Designing a minibinder against a DNA polymerase V subunit

A lysine on a helix, flanked by loops and by strands bearing hydrophobic side chains, is the landmark of our site. The target is the autoproteolytic subunit of translesion error-prone DNA polymerase V from Prevotellaceae, and the binder is a helical protein of 75 residues. Every structure and binding outcome here is computed, not measured.

Target sequence: MGNIKIKRGVFDTKLELEHAGIKAGFPSPADDYIHDTLDFNRDYIRHPEASFYGDVEGDSMKDAGIFDGDRVIIDKAVEPHHGSIVVAFWNGEFTIKYLDLTHKAEGYIELRPANPDFPVFKVEAGDNFEVWGVVIHLIRTFENV

Starting binder: SEARQRYISTMAKILRIALLNADSFEDKRELVREFAQRLGKKGFTAEEIEKELLYYNPESIKFVQKYDSIEELMQ

Predicted complex (target, then binder):
Amino acid sequence: MGNIKIKRGVFDTKLELEHAGIKAGFPSPADDYIHDTLDFNRDYIRHPEASFYGDVEGDSMKDAGIFDGDRVIIDKAVEPHHGSIVVAFWNGEFTIKYLDLTHKAEGYIELRPANPDFPVFKVEAGDNFEVWGVVIHLIRTFENV
Amino acid sequence: SEARQRYISTMAKILRIALLNADSFEDKRELVREFAQRLGKKGFTAEEIEKELLYYNPESIKFVQKYDSIEELMQ
Repeated sequence: MGNIKIKRGVFDTKLELEHAGIKAGFPSPADDYIHDTLDFNRDYIRHPEASFYGDVEGDSMKDAGIFDGDRVIIDKAVEPHHGSIVVAFWNGEFTIKYLDLTHKAEGYIELRPANPDFPVFKVEAGDNFEVWGVVIHLIRTFENV
Repeated sequence: SEARQRYISTMAKILRIALLNADSFEDKRELVREFAQRLGKKGFTAEEIEKELLYYNPESIKFVQKYDSIEELMQ
């Protein structure tokens, strides 16, 4: 349980900040005190070609503040650490969990839910396993417009 | 044979994460040593262990180069 549906996003990287024009000395349009347009992809997406989003299903990460129906941004270029929230492939399913490296010297790792009603997965030799990417942002929509 | 290959491949993937999260050369060397010893106890040959180690962890060759062979590492 605690599944995630992964989608490759087409992240718009249109960067329209004209700071080079300021170096050239011509003024911005008449609204000089209105700041440059912020680009969501530029501000939140570190590695566009390695970034995906996922739609969270179920409640396994509830105590981390990630609820059913939430969307997360996943970055495959970020190195996972102990305590990272990761998207992992484990025995036929993609799942979202904490990465627990407490036992790395013993040759296994754990995928830990943020919900006591869900099991900890012990990842051992013989499991079909991959850390697919690190969750870096949570997006929750309050209004479907 | 598919189950056997999955066994060693999964251990190599776990090792990759562990190596990314180790702080010192000595800690990384010990992780590689333990990987080789566990697989040796499961009957994998030194050749199989080296091949899989380097496939998933190509940067780990510097930890192998300190030993005369993977067989030494497996001890």

Each design is made from the best so far, called the reference, and compared with it. Every swap is in the binder, and residues numbered above 75 belong to the target.

1. Problem: With arginine 6 to methionine and isoleucine 14 to threonine, is predicted binding stronger than at the start? Solution: No, weaker. In the reference, both sit on helix 1, Arg6 against the target's Gly126 to Asn128 loop and Ile14 against Tyr108, Val123 and Glu124. Threonine offers less hydrophobic surface, which may matter, but the design has no reliable placement and neither swap can be singled out.

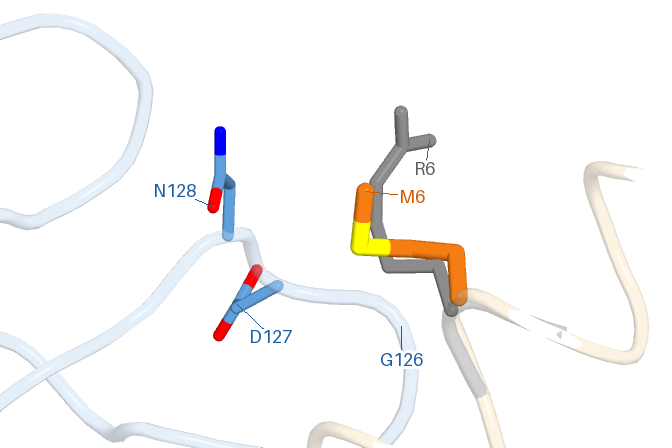
Arginine 6 (gray) to methionine (orange), overlaid on the earlier pose, with target Gly126, Asp127 and Asn128 in blue. Only one of the repeated predictions is pictured each time, with dashes for its possible hydrogen bonds; the text follows the consensus of the predictions, so the two can differ.

2. Problem: Should threonine 10 to lysine, with leucine 31 to methionine, count as a downgrade? Solution: Yes, a large predicted one, with no dependable pose. Thr10 rests on target Ala125 and hydrogen-bonds to the Asp127 backbone, while Leu31, on helix 2, only grazes Lys104 and Ala105. A long lysine may not fit so near the target's backbone.

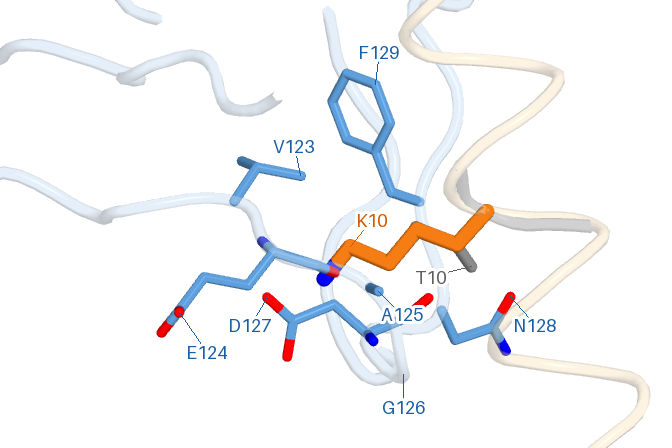
Threonine 10 to lysine, overlaid on the earlier pose beside target Val123 through Phe129.

3. Problem: Would leucine 31 to isoleucine and arginine 38 to leucine compromise the binder's hold? Solution: Yes, the predicted loss is severe. From helix 2, Arg38 hydrogen-bonds to the backbone of target Ala105 and leans on Glu106. A leucine side chain cannot make that bond, a plausible cause, although the pose is uncertain and position 31 changes too.

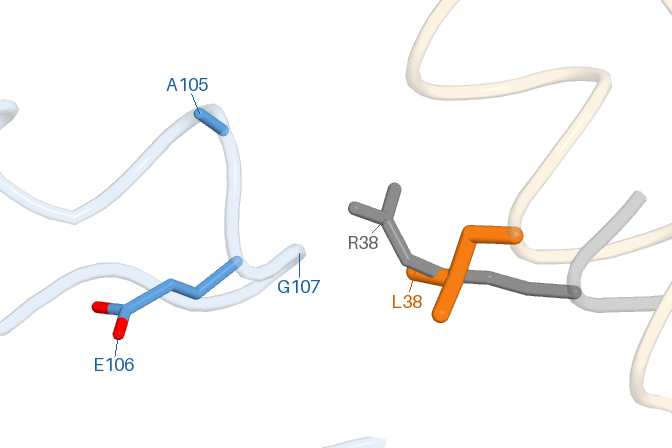
Arginine 38 to leucine, near target Ala105, Glu106 and Gly107.

4. Problem: Do arginine 6 to leucine and isoleucine 70 to leucine make a stronger binder? Solution: No, it is predicted to be far weaker and cannot be placed with confidence. Ile70, on helix 5, has no lasting contact with the target, so suspicion falls on position 6, where leucine may suit the polar Asp127 and Asn128 poorly.

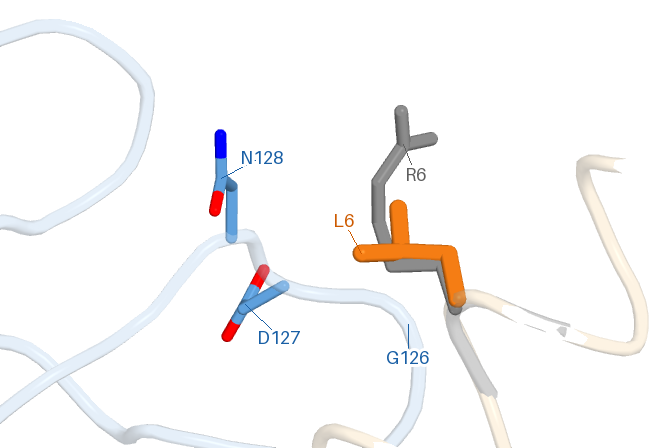
Arginine 6 to leucine, overlaid on the earlier pose beside target Gly126, Asp127 and Asn128.

5. Problem: Is methionine 11 to alanine a downgrade from the reference? Solution: No, a predicted upgrade, and it becomes the reference. Met11, on helix 1, presses on target Ala125, which alanine only brushes. Meanwhile binder Leu31 settles onto Ala105, and Arg38 gives up its packing against Glu106. The smaller side chain may let the helices seat more comfortably.

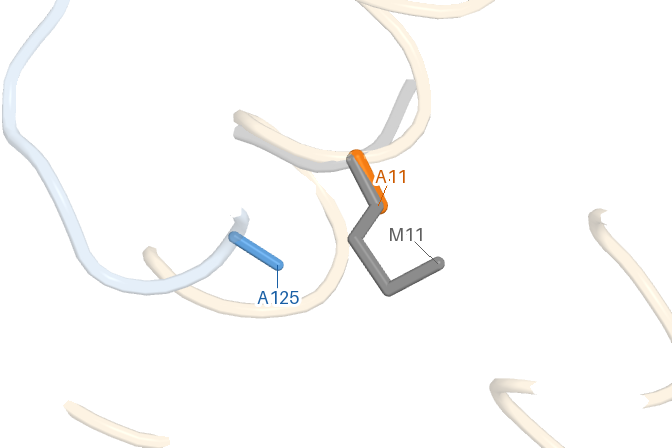
Methionine 11 to alanine, opposite target Ala125.

6. Problem: Would aspartate 27 to glutamate and glutamate 34 to glycine loosen the hold? Solution: Unlikely; the modelled hold tightens, and both helix 2 swaps carry forward. Asp27 has no stable partner on the target, whereas Glu27, one carbon longer, forms a salt bridge with Lys104. Binder Leu31 now lies against that lysine too, and position 34 loses a faint touch on Ala105. The added reach is an attractive explanation, but the glycine may contribute.

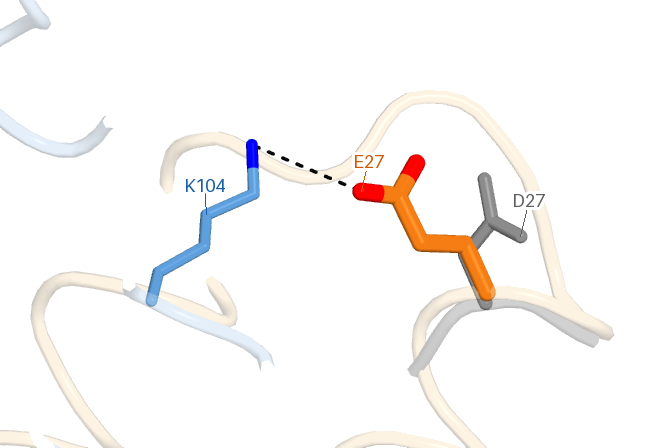
Aspartate 27 to glutamate, beside target Lys104.

7. Problem: Does threonine 10 to serine strengthen binding? Solution: No, the prediction is about equivalent, and the reference keeps threonine. Serine hydrogen-bonds to the target backbone at Gly126 instead of Asp127 and loses the packing on Ala125. Binder Arg6 also eases off Asn128, and Ile14 off Tyr108. A small hydroxyl-bearing side chain seems sufficient here.

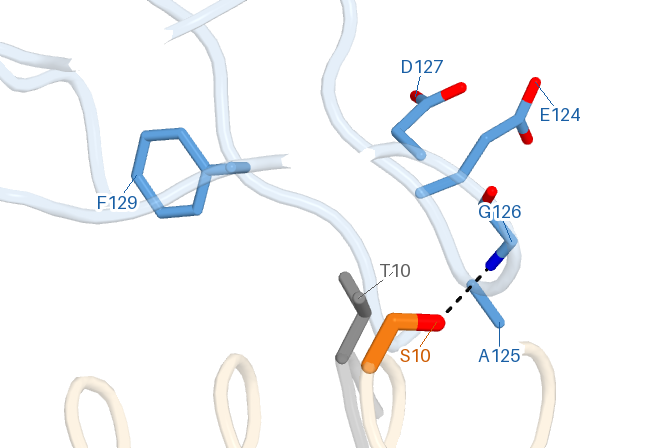
Threonine 10 to serine, near target Ala125, Gly126 and Asp127.

8. Problem: Should we consider arginine 38 to isoleucine a downgrade? Solution: Yes, a steep one in the prediction. The hydrogen bond to the backbone of target Ala105 disappears, and isoleucine merely skims Glu106 and Gly107. This lone swap shows that Arg38 matters, presumably because it carries a hydrogen-bond donor on a long arm.

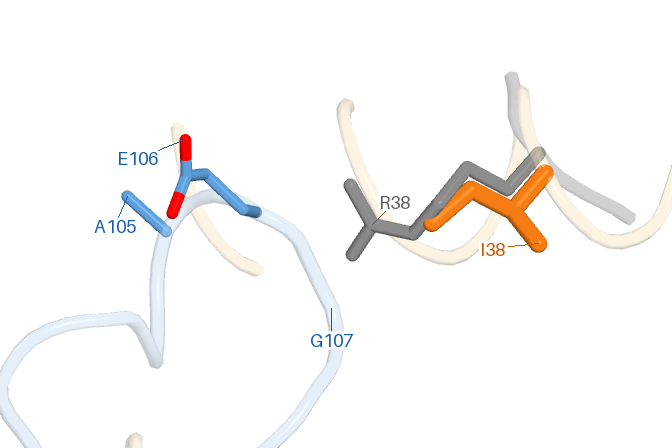
Arginine 38 to isoleucine, near target Ala105, Glu106 and Gly107.

9. Problem: Would asparagine 21 to tyrosine and arginine 38 to lysine compromise the hold? Solution: Yes, it is expected to suffer greatly. Tyr21, on helix 1, keeps contact with target Leu101 and Lys104 but loses asparagine's hydrogen bond to the Pro80 backbone and its packing on His81. Lys38 bonds to the backbone of Glu106 instead of Ala105. Binder Phe35 gains Gly107, while Ile14 loses Tyr108 and Leu31 loses Ala105. Either swap could be disturbing the fit.

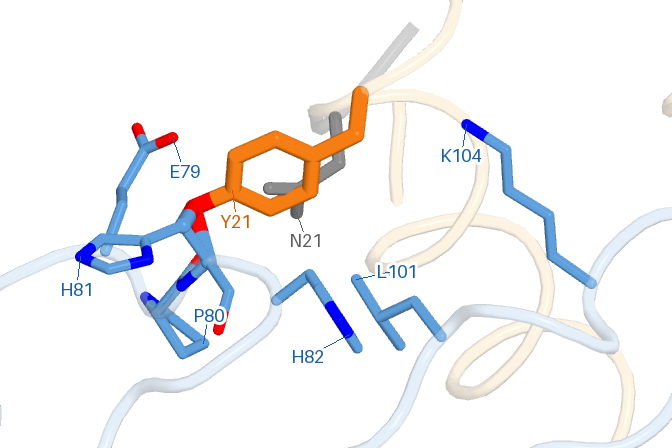
Asparagine 21 to tyrosine, among target Pro80, His81, Leu101 and Lys104.

10. Problem: Is binding stronger with arginine 6 to threonine and alanine 11 to methionine? Solution: No, it is computed to be weaker. Thr6 reaches target Gly126 but not Asp127 or Asn128. Met11 returns to Ala125, and binder Ile14 slips off Glu124. Both swaps may cost something, since threonine covers less of the loop and design 5 favors alanine over methionine.

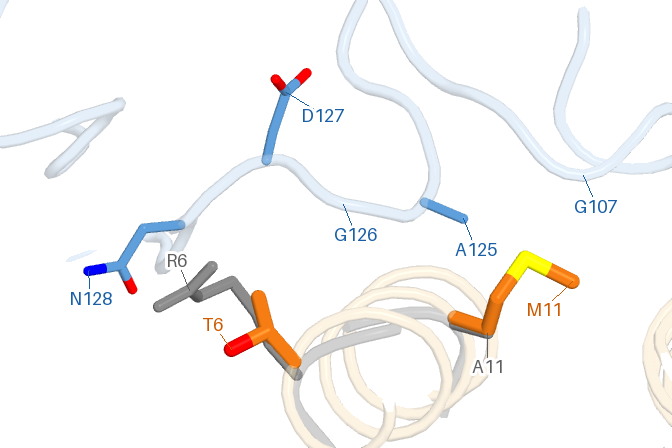
Arginine 6 to threonine and alanine 11 to methionine, near target Ala125 through Asn128.

11. Problem: Do tyrosine 7 to leucine and asparagine 21 to tyrosine amount to a downgrade? Solution: Yes, a large predicted one. On helix 1, Leu7 keeps target Ala125 but loses Gly126. Tyr21 lies against His81, His82 and Leu101 and retains the backbone bond to Lys104, yet again lacks the bond to Pro80. New contacts from binder Ala18 to Lys104 and Phe35 to Gly107 do not compensate, suggesting that asparagine's precise fit is worth more than bulk.

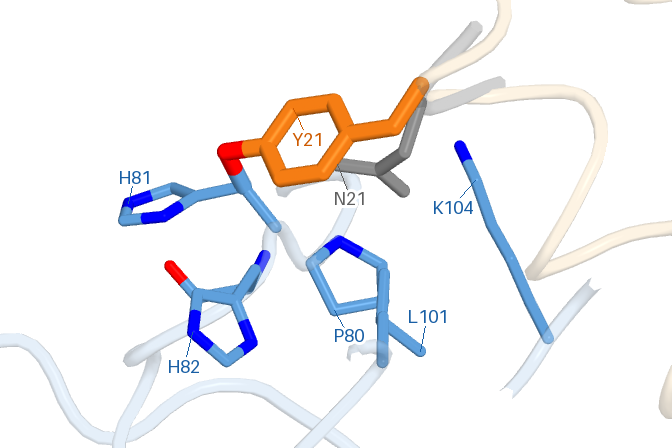
Asparagine 21 to tyrosine, with target Pro80, His81, His82, Leu101 and Lys104.

12. Problem: Would leucine 31 to valine and arginine 38 to isoleucine weaken the grip? Solution: Yes, the predicted grip falls sharply, leaving no trustworthy pose. In the reference, Leu31 covers target Lys104 and Ala105, and Arg38 bonds to the Ala105 backbone. Isoleucine 38 is very costly alone, so we learn little about valine.

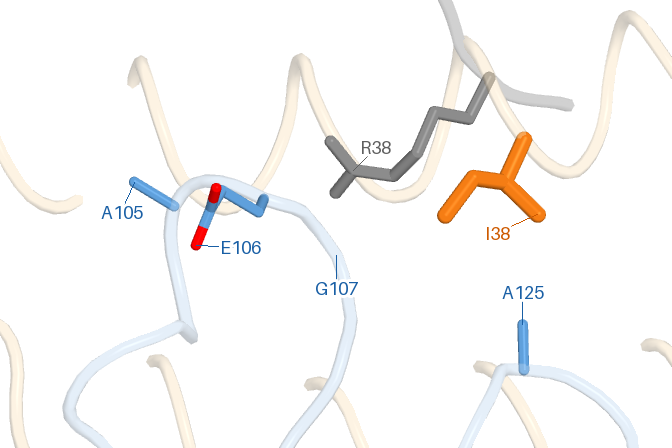
Arginine 38 to isoleucine, with target Ala105, Glu106, Gly107 and Ala125.

13. Problem: Do tyrosine 7 to valine and threonine 10 to lysine give a stronger binder? Solution: No, a far weaker one by prediction, with its placement unresolved. The swaps remove the ring that covers target Ala125 and Gly126 and the hydroxyl that bonds to Asp127. Lysine 10 is shared with design 2, which makes it a suspect without clearing valine.

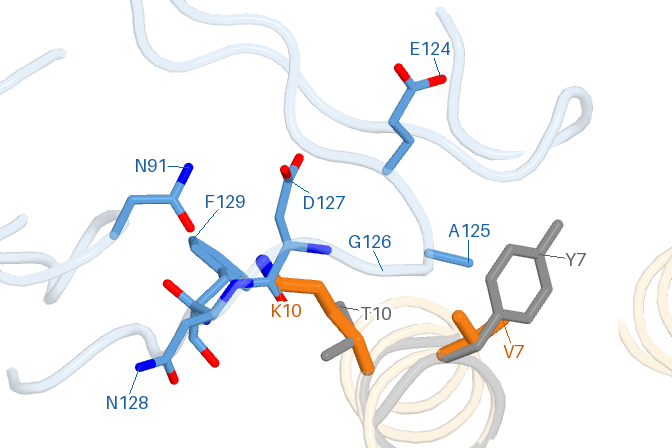
Threonine 10 to lysine and tyrosine 7 to valine, overlaid on the earlier pose near target Glu124 through Phe129.

14. Problem: Should isoleucine 17 to lysine, with glutamate 27 to aspartate, be called a downgrade? Solution: Yes, the computed drop is large and the pose unreliable. Ile17, on helix 1, sits on target Leu101 and Phe129, where burying a charge should be expensive. Shortening Glu27 probably forfeits the salt bridge to Lys104, but earlier references dock with aspartate, so lysine is the likelier main cause.

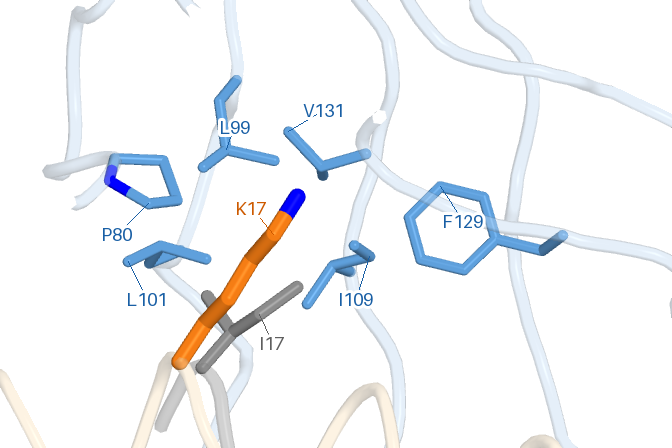
Isoleucine 17 to lysine, overlaid on the earlier pose among target Leu99, Leu101, Phe129 and Val131.

15. Problem: Would isoleucine 17 to leucine and phenylalanine 63 to glutamate compromise the hold? Solution: Unlikely; the predicted hold tightens, and this becomes the reference. Leu17 keeps target Phe129 and trades Leu101 for Pro80, Leu99 and Val131. Branching farther from the backbone may fill this hydrophobic patch better. Position 63, on helix 4, makes no persistent target contact before or after, though an indirect effect is possible.

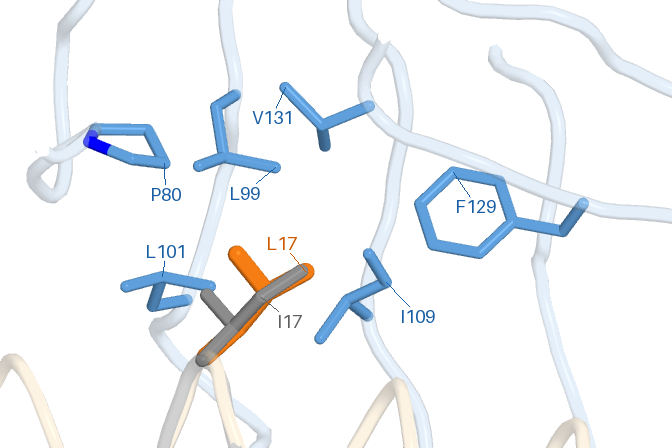
Isoleucine 17 to leucine, among target Pro80, Leu99, Leu101, Phe129 and Val131.

16. Problem: Is the binder stronger with arginine 6 to lysine and arginine 38 to alanine? Solution: No, predicted binding is far weaker. Where Arg6 spans target Gly126 to Asn128, lysine only grazes Asp127, despite having the same charge. Ala38 loses arginine's contacts with Ala105 and Glu106. Given design 8, that loss alone might account for the result.

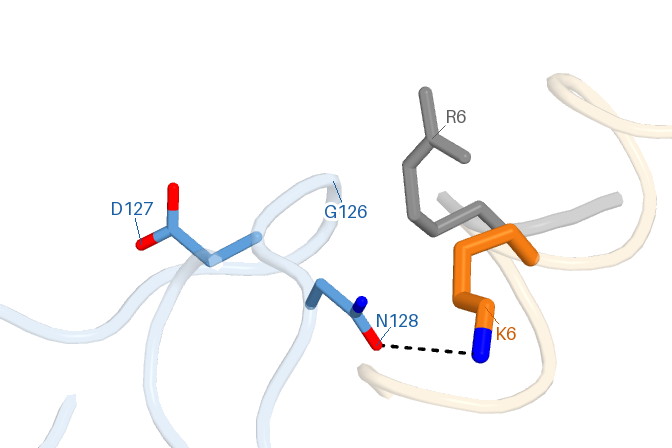
Arginine 6 to lysine, beside target Gly126, Asp127 and Asn128.

17. Problem: Is alanine 22 to arginine a step down from the reference? Solution: Yes, a long step down in the prediction. Ala22, in a binder loop, lightly touches target Lys104, and arginine finds no steady partner. Elsewhere, binder Arg6 loses Asp127 and Asn128, and Leu17 loses Pro80. The local contacts explain little, though bulk or positive charge near Lys104 might shift the binder.

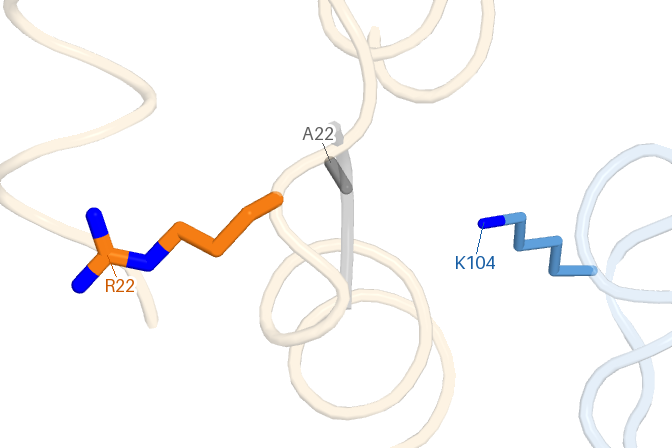
Alanine 22 to arginine, near target Lys104.

The best overall is design 15, which has a confidently modelled interface and is predicted to bind far better than the start. It carries methionine 11 to alanine, isoleucine 17 to leucine, aspartate 27 to glutamate, glutamate 34 to glycine and phenylalanine 63 to glutamate.

Final binder: SEARQRYISTAAKILRLALLNADSFEEKRELVRGFAQRLGKKGFTAEEIEKELLYYNPESIKEVQKYDSIEELMQ

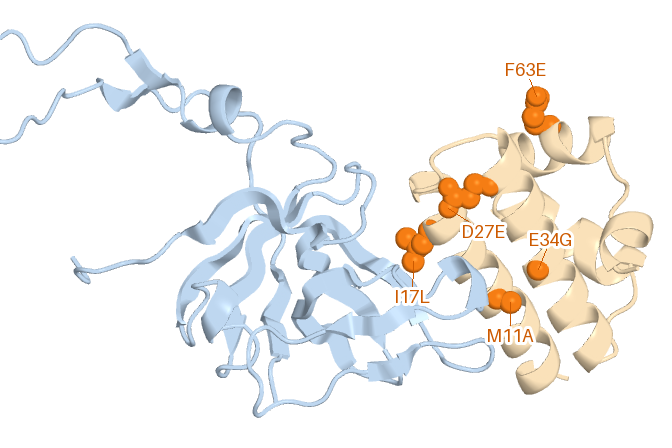
The whole final complex, with the target pale blue, the binder pale orange and the side chains that differ from the start as orange spheres.

What, then, does this target want? On binder helix 1, the predictions favor hydrophobic side chains in the middle: leucine at 17 for the target patch around Phe129, and isoleucine at 14 against Tyr108 and Val123. Around them they favor compact polar groups that bond to target backbone, threonine or serine at 10 and asparagine at 21. Arg6 and Tyr7 cover the target loop around Gly126, and alanine is preferred to methionine at 11.

On helix 2, they favor arginine at 38 to reach the backbone of target Ala105, with glutamate at 27 and leucine at 31 meeting Lys104. They argue most directly against isoleucine at 38 and arginine at 22. From paired swaps, and so less certainly, they also advise against other replacements for Arg38, replacing Arg6, lysine at 10 or 17, and tyrosine at 21.